Student: The surface this nanobody covers is a patch of helices, loops and strands on a DUF771 domain-containing protein from Sporolactobacillus, with a mix of charged and hydrophobic side chains.

The target sequence, possibly one domain of the protein, is: MPDVQVIVDNQFLAQEVDKVIGQRLSDMGVGTYWTMQRLEYETGHKRDWIKDHILSDPALFREPRPIAKIVKGQWLFRAKGMSEHLDKLFDQL

The starting nanobody is: QVQLVESGGGVVQAGGSLRLSCAASGSGFSILIMAWYRQAPGNVRRLVAAIGKKKSKTNYEDSVRGRFTISRDNAENTVSLQMNSLKPEDTAIYYCNVLDVGDGDLPGERSWGQGTQVTVSS

Predicted structure:
Amino acid sequence: MPDVQVIVDNQFLAQEVDKVIGQRLSDMGVGTYWTMQRLEYETGHKRDWIKDHILSDPALFREPRPIAKIVKGQWLFRAKGMSEHLDKLFDQL
Amino acid sequence: QVQLVESGGGVVQAGGSLRLSCAASGSGFSILIMAWYRQAPGNVRRLVAAIGKKKSKTNYEDSVRGRFTISRDNAENTVSLQMNSLKPEDTAIYYCNVLDVGDGDLPGERSWGQGTQVTVSS
Repeated sequence: MPDVQVIVDNQFLAQEVDKVIGQRLSDMGVGTYWTMQRLEYETGHKRDWIKDHILSDPALFREPRPIAKIVKGQWLFRAKGMSEHLDKLFDQL
Repeated sequence: QVQLVESGGGVVQAGGSLRLSCAASGSGFSILIMAWYRQAPGNVRRLVAAIGKKKSKTNYEDSVRGRFTISRDNAENTVSLQMNSLKPEDTAIYYCNVLDVGDGDLPGERSWGQGTQVTVSS
């Protein structure tokens, strides 16, 4: 995957990100990534609430396989990891 | 923009204690995660401890668990690291780090302090 041709053409990168997002919307499976919009949909909360109540947890950023990261100004979340995290939060309600 | 100022480093005997402090300043930001990293000579910078907005949400490197306590004052945007039972292998430059988000839809960003030296003598 993007590897890193460090001088990746920005137009090409944007197209590849769009493909990944489209695939995730259709597949909804293990190994896909969610965007912030998807996390808003899955939680029923707007992004400011998500930042304060979900994203302010160091467990989401633990190396070497963080559940949450920012790539090129966009939040990305591992779908499986975030789903499991949300299940845990739900159990605490 | 977040600016970070660390303090509290120094020289201490093995078994001793130090308390590091880091104040975050600036406007128009919300800090999600505050953390301490350290870098020993010849090594890469590694996480020591991190804390979220809720003080119970913490993460520690295994080698410091039980000896170090991270805490956070959200009103003052200050993070502290209480370091007890210090060992010579804790000798390193300690760096404050925050992950912040700007107002509105601005993406999050990590900011680093300049570092404070901790030296633990035998």

How do they meet?

Tutor: All structures and binding changes here are computed from predicted interfaces, not measured. Numbering is sequential along each chain, with no antibody scheme. In CDR1, binder Leu32 lies against target Lys51, Ser56 and Trp75, and binder Ile33 against target Ser56, Asp57, Pro58 and Phe61. In CDR2, Lys53 and Lys57 form salt bridges with target Asp52 and Asp57, respectively. CDR3 reaches target Lys51, Phe61 and Gly73. This design is our reference until a candidate improves on it.

Student: What does A50T in CDR2 do?

Tutor: It is predicted to be deleterious. Binder Ala50 rests against target Pro58, and a branched, polar threonine may fit there less well. The candidate cannot be placed reliably, so that remains an inference.

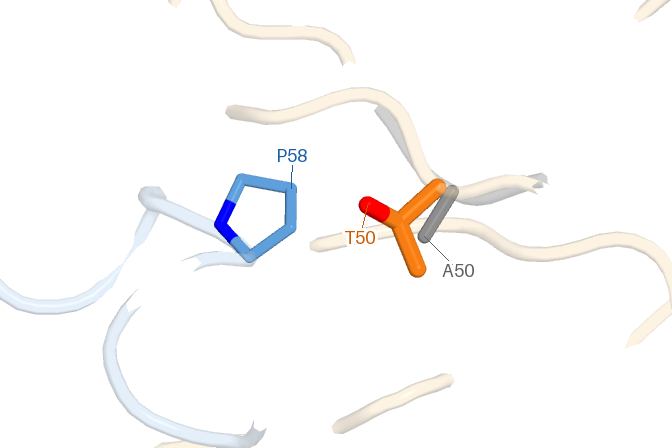
A50T laid onto the reference pose near target Pro58, with the old side chain gray, the new one orange and the target residue blue. Each close-up shows one of several predicted models, with close polar atoms joined by dashes; the text counts only contacts that most of the models share.

Student: And L99P/V101T/D105S in CDR3?

Tutor: The prediction is strongly deleterious. In the reference, binder Leu99 meets target Phe61, Val101 meets target Lys51, and Asp105 grazes target Arg47. Proline could distort the loop's base, but there is no dependable new pose, and no single mutation can be blamed.

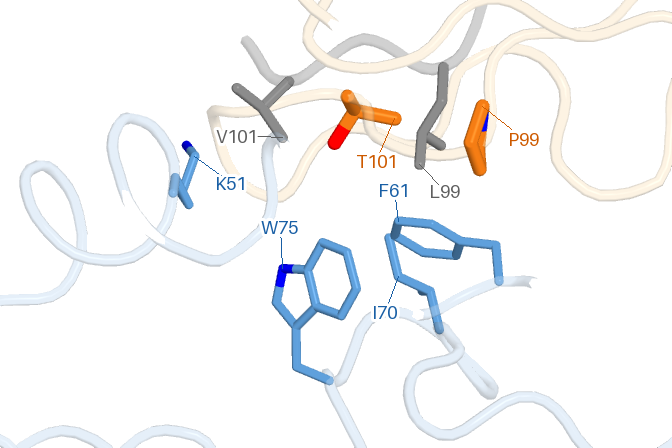
L99P and V101T with target Lys51, Phe61, Ile70 and Trp75.

Student: What about R110F, further along CDR3?

Tutor: That is predicted to be beneficial, and it becomes the reference. Binder Arg110 only brushes target Phe61, whereas Phe110 settles against it. Pairing two aromatic rings plausibly buries more hydrophobic surface, outweighing the loss of binder Leu32's contact with target Trp75.

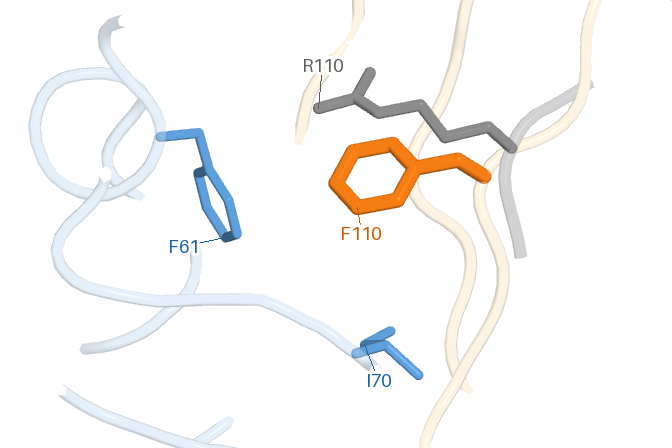
R110F with target Phe61 and Ile70.

Student: How does G52M in CDR2 fare?

Tutor: It is predicted to be strongly deleterious. Binder Gly52 sits just within reach of target Ser56 and Pro58. There may be no room for methionine where glycine has only a hydrogen, though the candidate's placement is too uncertain to confirm this.

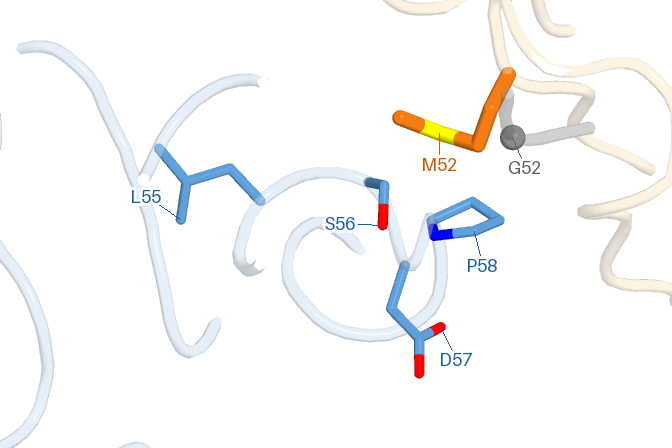
G52M with target Leu55, Ser56, Asp57 and Pro58.

Student: What happens with I51M/L99N/G102S?

Tutor: A strongly deleterious effect is predicted, with no trustworthy pose. In the reference, CDR2's Ile51 skims target Pro58, while in CDR3 Leu99 contacts target Phe61 and the Gly102 backbone hydrogen-bonds to target Lys51. Polar asparagine seems a poor partner for an aromatic ring, but its effect is not isolated.

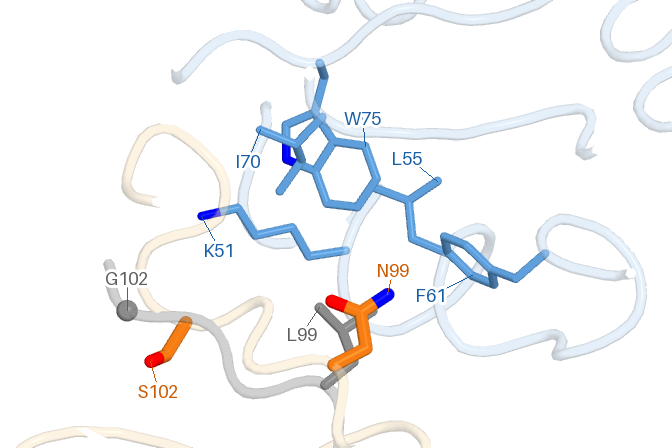
L99N and G102S with target Lys51, Leu55, Phe61, Ile70 and Trp75.

Student: And S30T/G102F/F110R?

Tutor: This too is predicted to be strongly deleterious. Binder Ser30, in CDR1, has no stable target contact to lose. The other mutations remove the ring facing target Phe61 and add bulk where the binder backbone bonds to target Lys51. Either could hurt, but the new contacts cannot be modelled reliably.

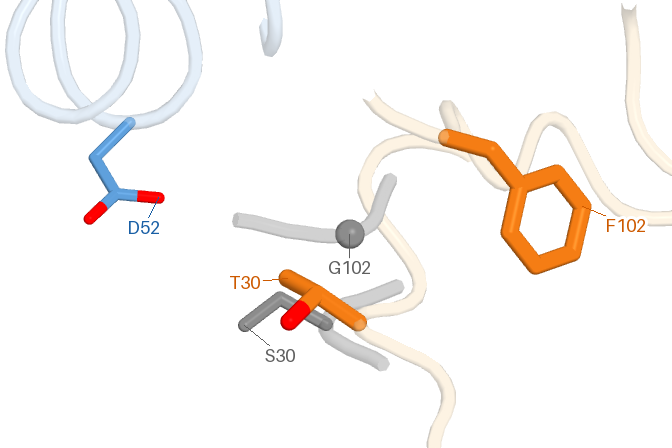
G102F and S30T with target Asp52.

Student: What comes of A50I/D103W/L106Y?

Tutor: The combination is predicted to be deleterious. Binder Ile50 still meets target Pro58, and Tyr106 keeps the backbone bond to target Lys51. Binder Trp103 lies against target Asp48, replacing an aspartate of like charge, and binder Leu47 gains a backbone bond to target Glu63. However, binder Asn59 loses its hydrogen bond to target Arg62, and Val101 its contact with target Lys51, which may offset those gains.

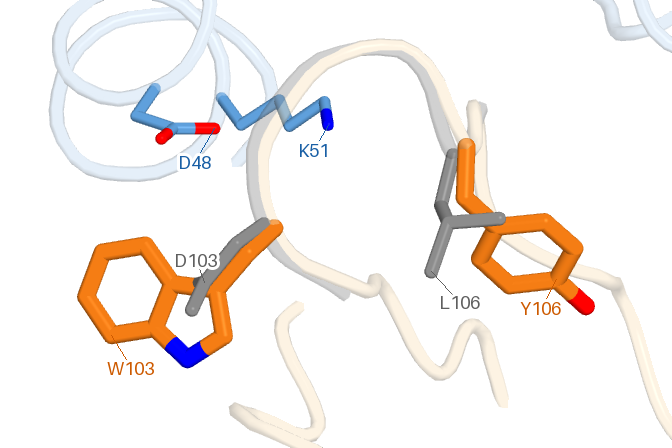
D103W and L106Y with target Asp48 and Lys51.

Student: How about N59W in CDR2?

Tutor: The prediction is deleterious. Binder Asn59 touches and hydrogen-bonds to target Arg62; tryptophan leans on target Pro58 and Arg62 without that bond. Binder Ala50 also loses target Pro58, suggesting that the large ring displaces a useful contact, even though binder Leu47 again bonds to target Glu63.

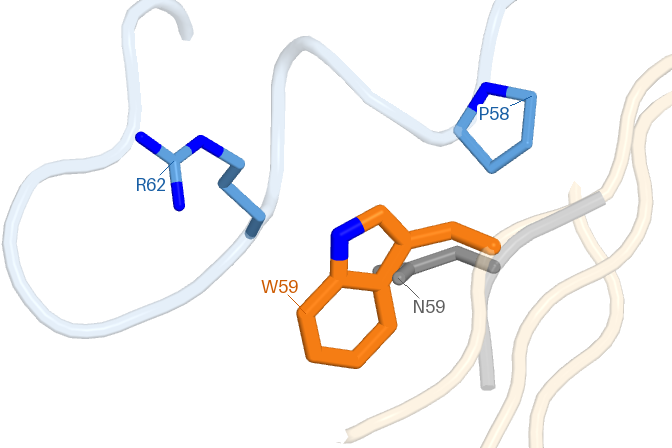
N59W with target Pro58 and Arg62.

Student: And G104Y in CDR3?

Tutor: It is predicted to be deleterious. The backbone of binder Gly104 hydrogen-bonds to target Asp48 and Lys51, whereas tyrosine merely grazes that lysine. Binder Gly102 loses its bond to it too. Glycine probably permits a loop shape that presents the backbone to the target.

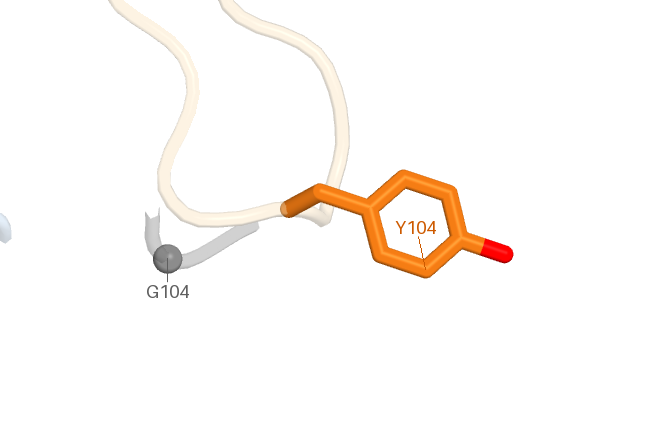
G104Y, with the reference binder laid onto the candidate's pose.

Student: What does L106D do in the same loop?

Tutor: This mutation is predicted to be beneficial, and it joins R110F in the reference. Both leucine and aspartate bond to target Lys51 through the backbone. A negative charge near that lysine may help, as may the end of the close approach between binder Asp103 and target Asp48, but no new salt bridge appears.

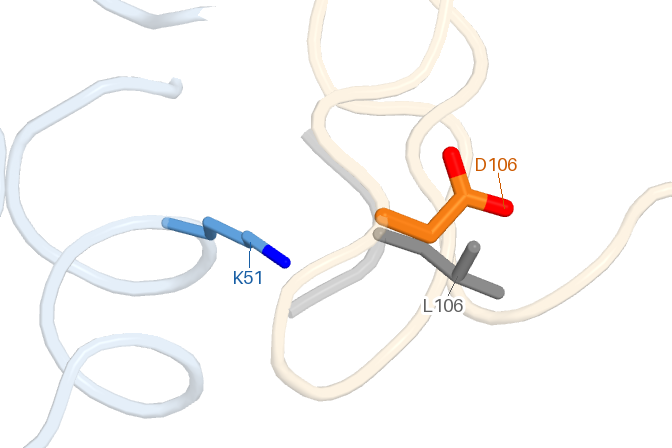
L106D with target Lys51.

Student: Then what about D106G?

Tutor: Glycine is predicted to be deleterious here. The backbone bond to target Lys51 survives, but in CDR1, Phe29 loses target Asp48 and Asp52, and Ser30 loses its hydrogen bond to the latter. A more flexible CDR3 might shift the neighbouring loop.

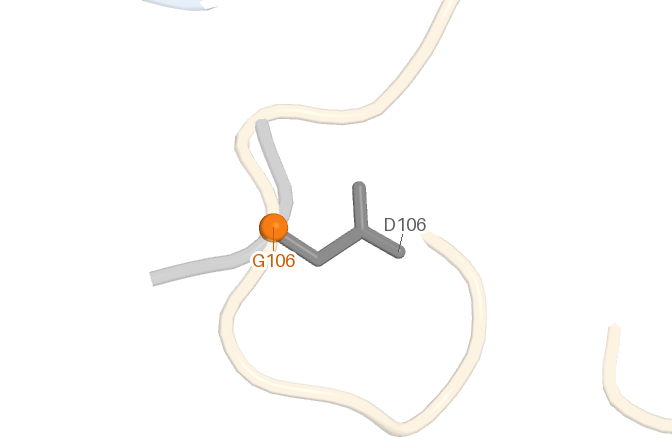
D106G in the binder.

Student: How does S30D/L32I/K57Q compare?

Tutor: It is predicted to be about neutral, so the reference stays. Binder Asp30 trades serine's hydrogen bond for a like-charge approach to target Asp52. Binder Ile32 keeps target Leu55 and Ser56 but loses Lys51, and Gln57 gives up the salt bridge to target Asp57. Binder Pro107 gains contact with target Trp75, yet the contacts do not fully explain why the losses cost so little.

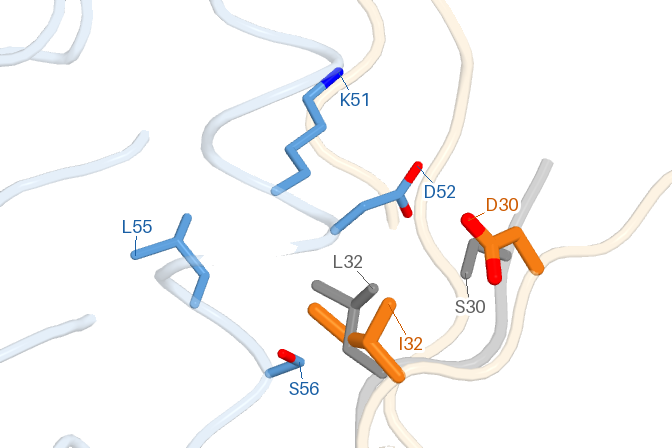
L32I and S30D with target Lys51, Asp52, Leu55 and Ser56.

Student: What about F110R by itself?

Tutor: The reversal is predicted to be strongly deleterious. Close contact with target Phe61 dwindles to a faint touch, binder Phe29 loses target Asp48 and Asp52, and binder Ala50 loses target Pro58. This suggests that the ring helps seat the wider interface.

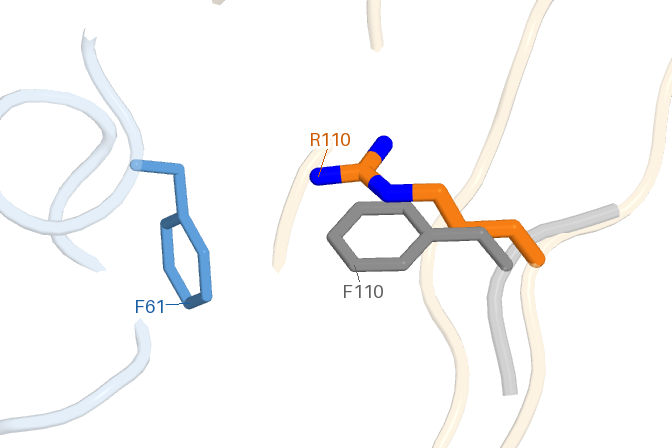
F110R with target Phe61.

Student: And F110L?

Tutor: Again the prediction is strongly deleterious. Leucine makes no lasting contact with target Phe61, and binder Phe29 and Ser30 lose contacts with the target's acidic patch. Hydrophobicity alone appears insufficient; the reach and flat face of phenylalanine probably matter.

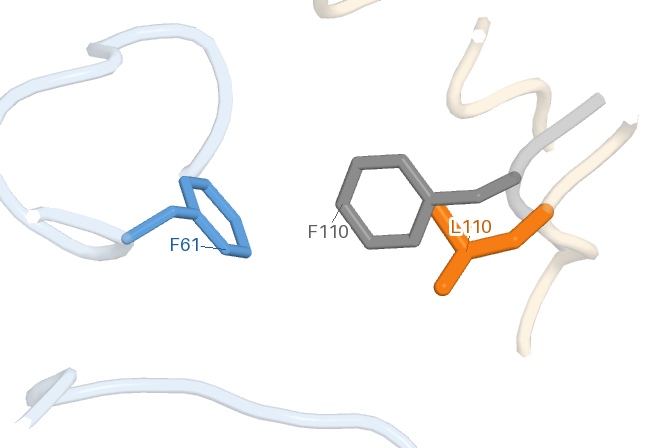
F110L with target Phe61.

Student: What is the outcome for D100E/D106L/F110R?

Tutor: It is predicted to be strongly deleterious. Neither acid at binder position 100 engages the target steadily. Binder Leu106 lacks the backbone bond to target Lys51 here, and Arg110 scarcely reaches target Phe61. F110R alone carries a large predicted penalty, so this says little about D100E.

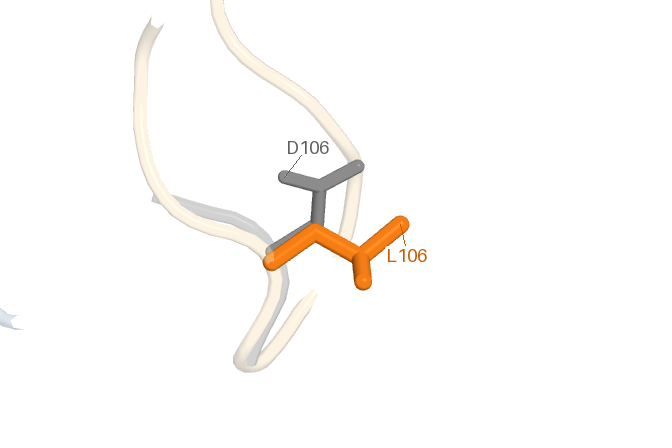
D106L in the binder.

Student: And L32I/D103R/D106W?

Tutor: Together they are predicted to be beneficial, and all are carried forward. Binder Asp103 hardly reaches target Asp48 and Lys51, whereas Arg103 lies along target Asp48 and forms a salt bridge with Asp52. Binder Trp106 keeps the backbone bond to target Lys51, and Val101 gains one. Binder Ile32 retains target Leu55 and Ser56 but loses Lys51, while binder Phe29 and Ser30 lose contacts with the acidic patch. Charge complementarity is an appealing explanation, but no candidate isolates the arginine.

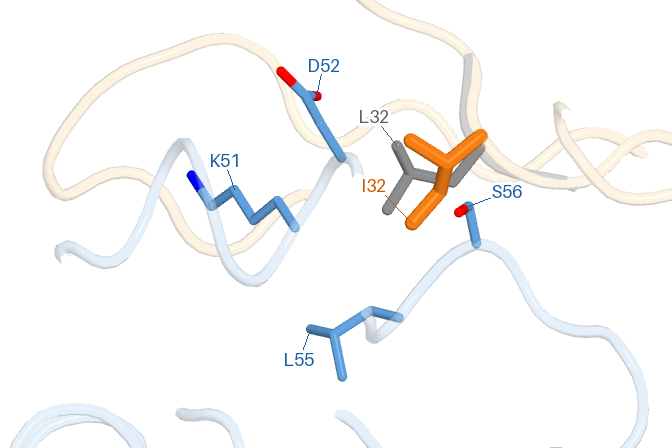
L32I with target Lys51, Asp52, Leu55 and Ser56.

Student: Which design is best overall?

Tutor: That last candidate, which carries L32I/D103R/L106W/R110F relative to the start. It is predicted to bind far better than the starting nanobody, and its interface is modelled with confidence.

Its sequence is: QVQLVESGGGVVQAGGSLRLSCAASGSGFSIIIMAWYRQAPGNVRRLVAAIGKKKSKTNYEDSVRGRFTISRDNAENTVSLQMNSLKPEDTAIYYCNVLDVGRGDWPGEFSWGQGTQVTVSS

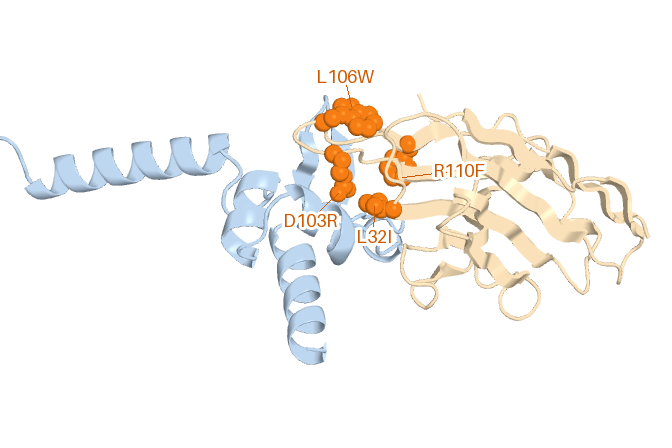
The whole final complex, with the target pale blue, the binder pale orange and side chains that differ from the start as orange spheres.

Student: So what does this target want from a binder?

Tutor: The predictions most clearly favor phenylalanine at binder position 110, against target Phe61, with hydrophobic Ile33 and Leu99 around the same ring. Near target Pro58, they favor the binder's small Ala50 and Gly52. They also favor a CDR3 backbone that can hydrogen-bond to target Asp48 and Lys51, with glycine at 104. Position 106 accommodates aspartate or, in combination, tryptophan, so it offers no simple side-chain rule.

The best model also pairs opposite charges: binder Lys53 and Arg103 with target Asp52, binder Lys57 with target Asp57, and binder Asp105 with target Arg47, although none of these pairs is tested alone. On the binder, the predictions argue against arginine or leucine at 110, added bulk at 50, 52, 59 or 104 and, less certainly, proline or a polar residue at 99.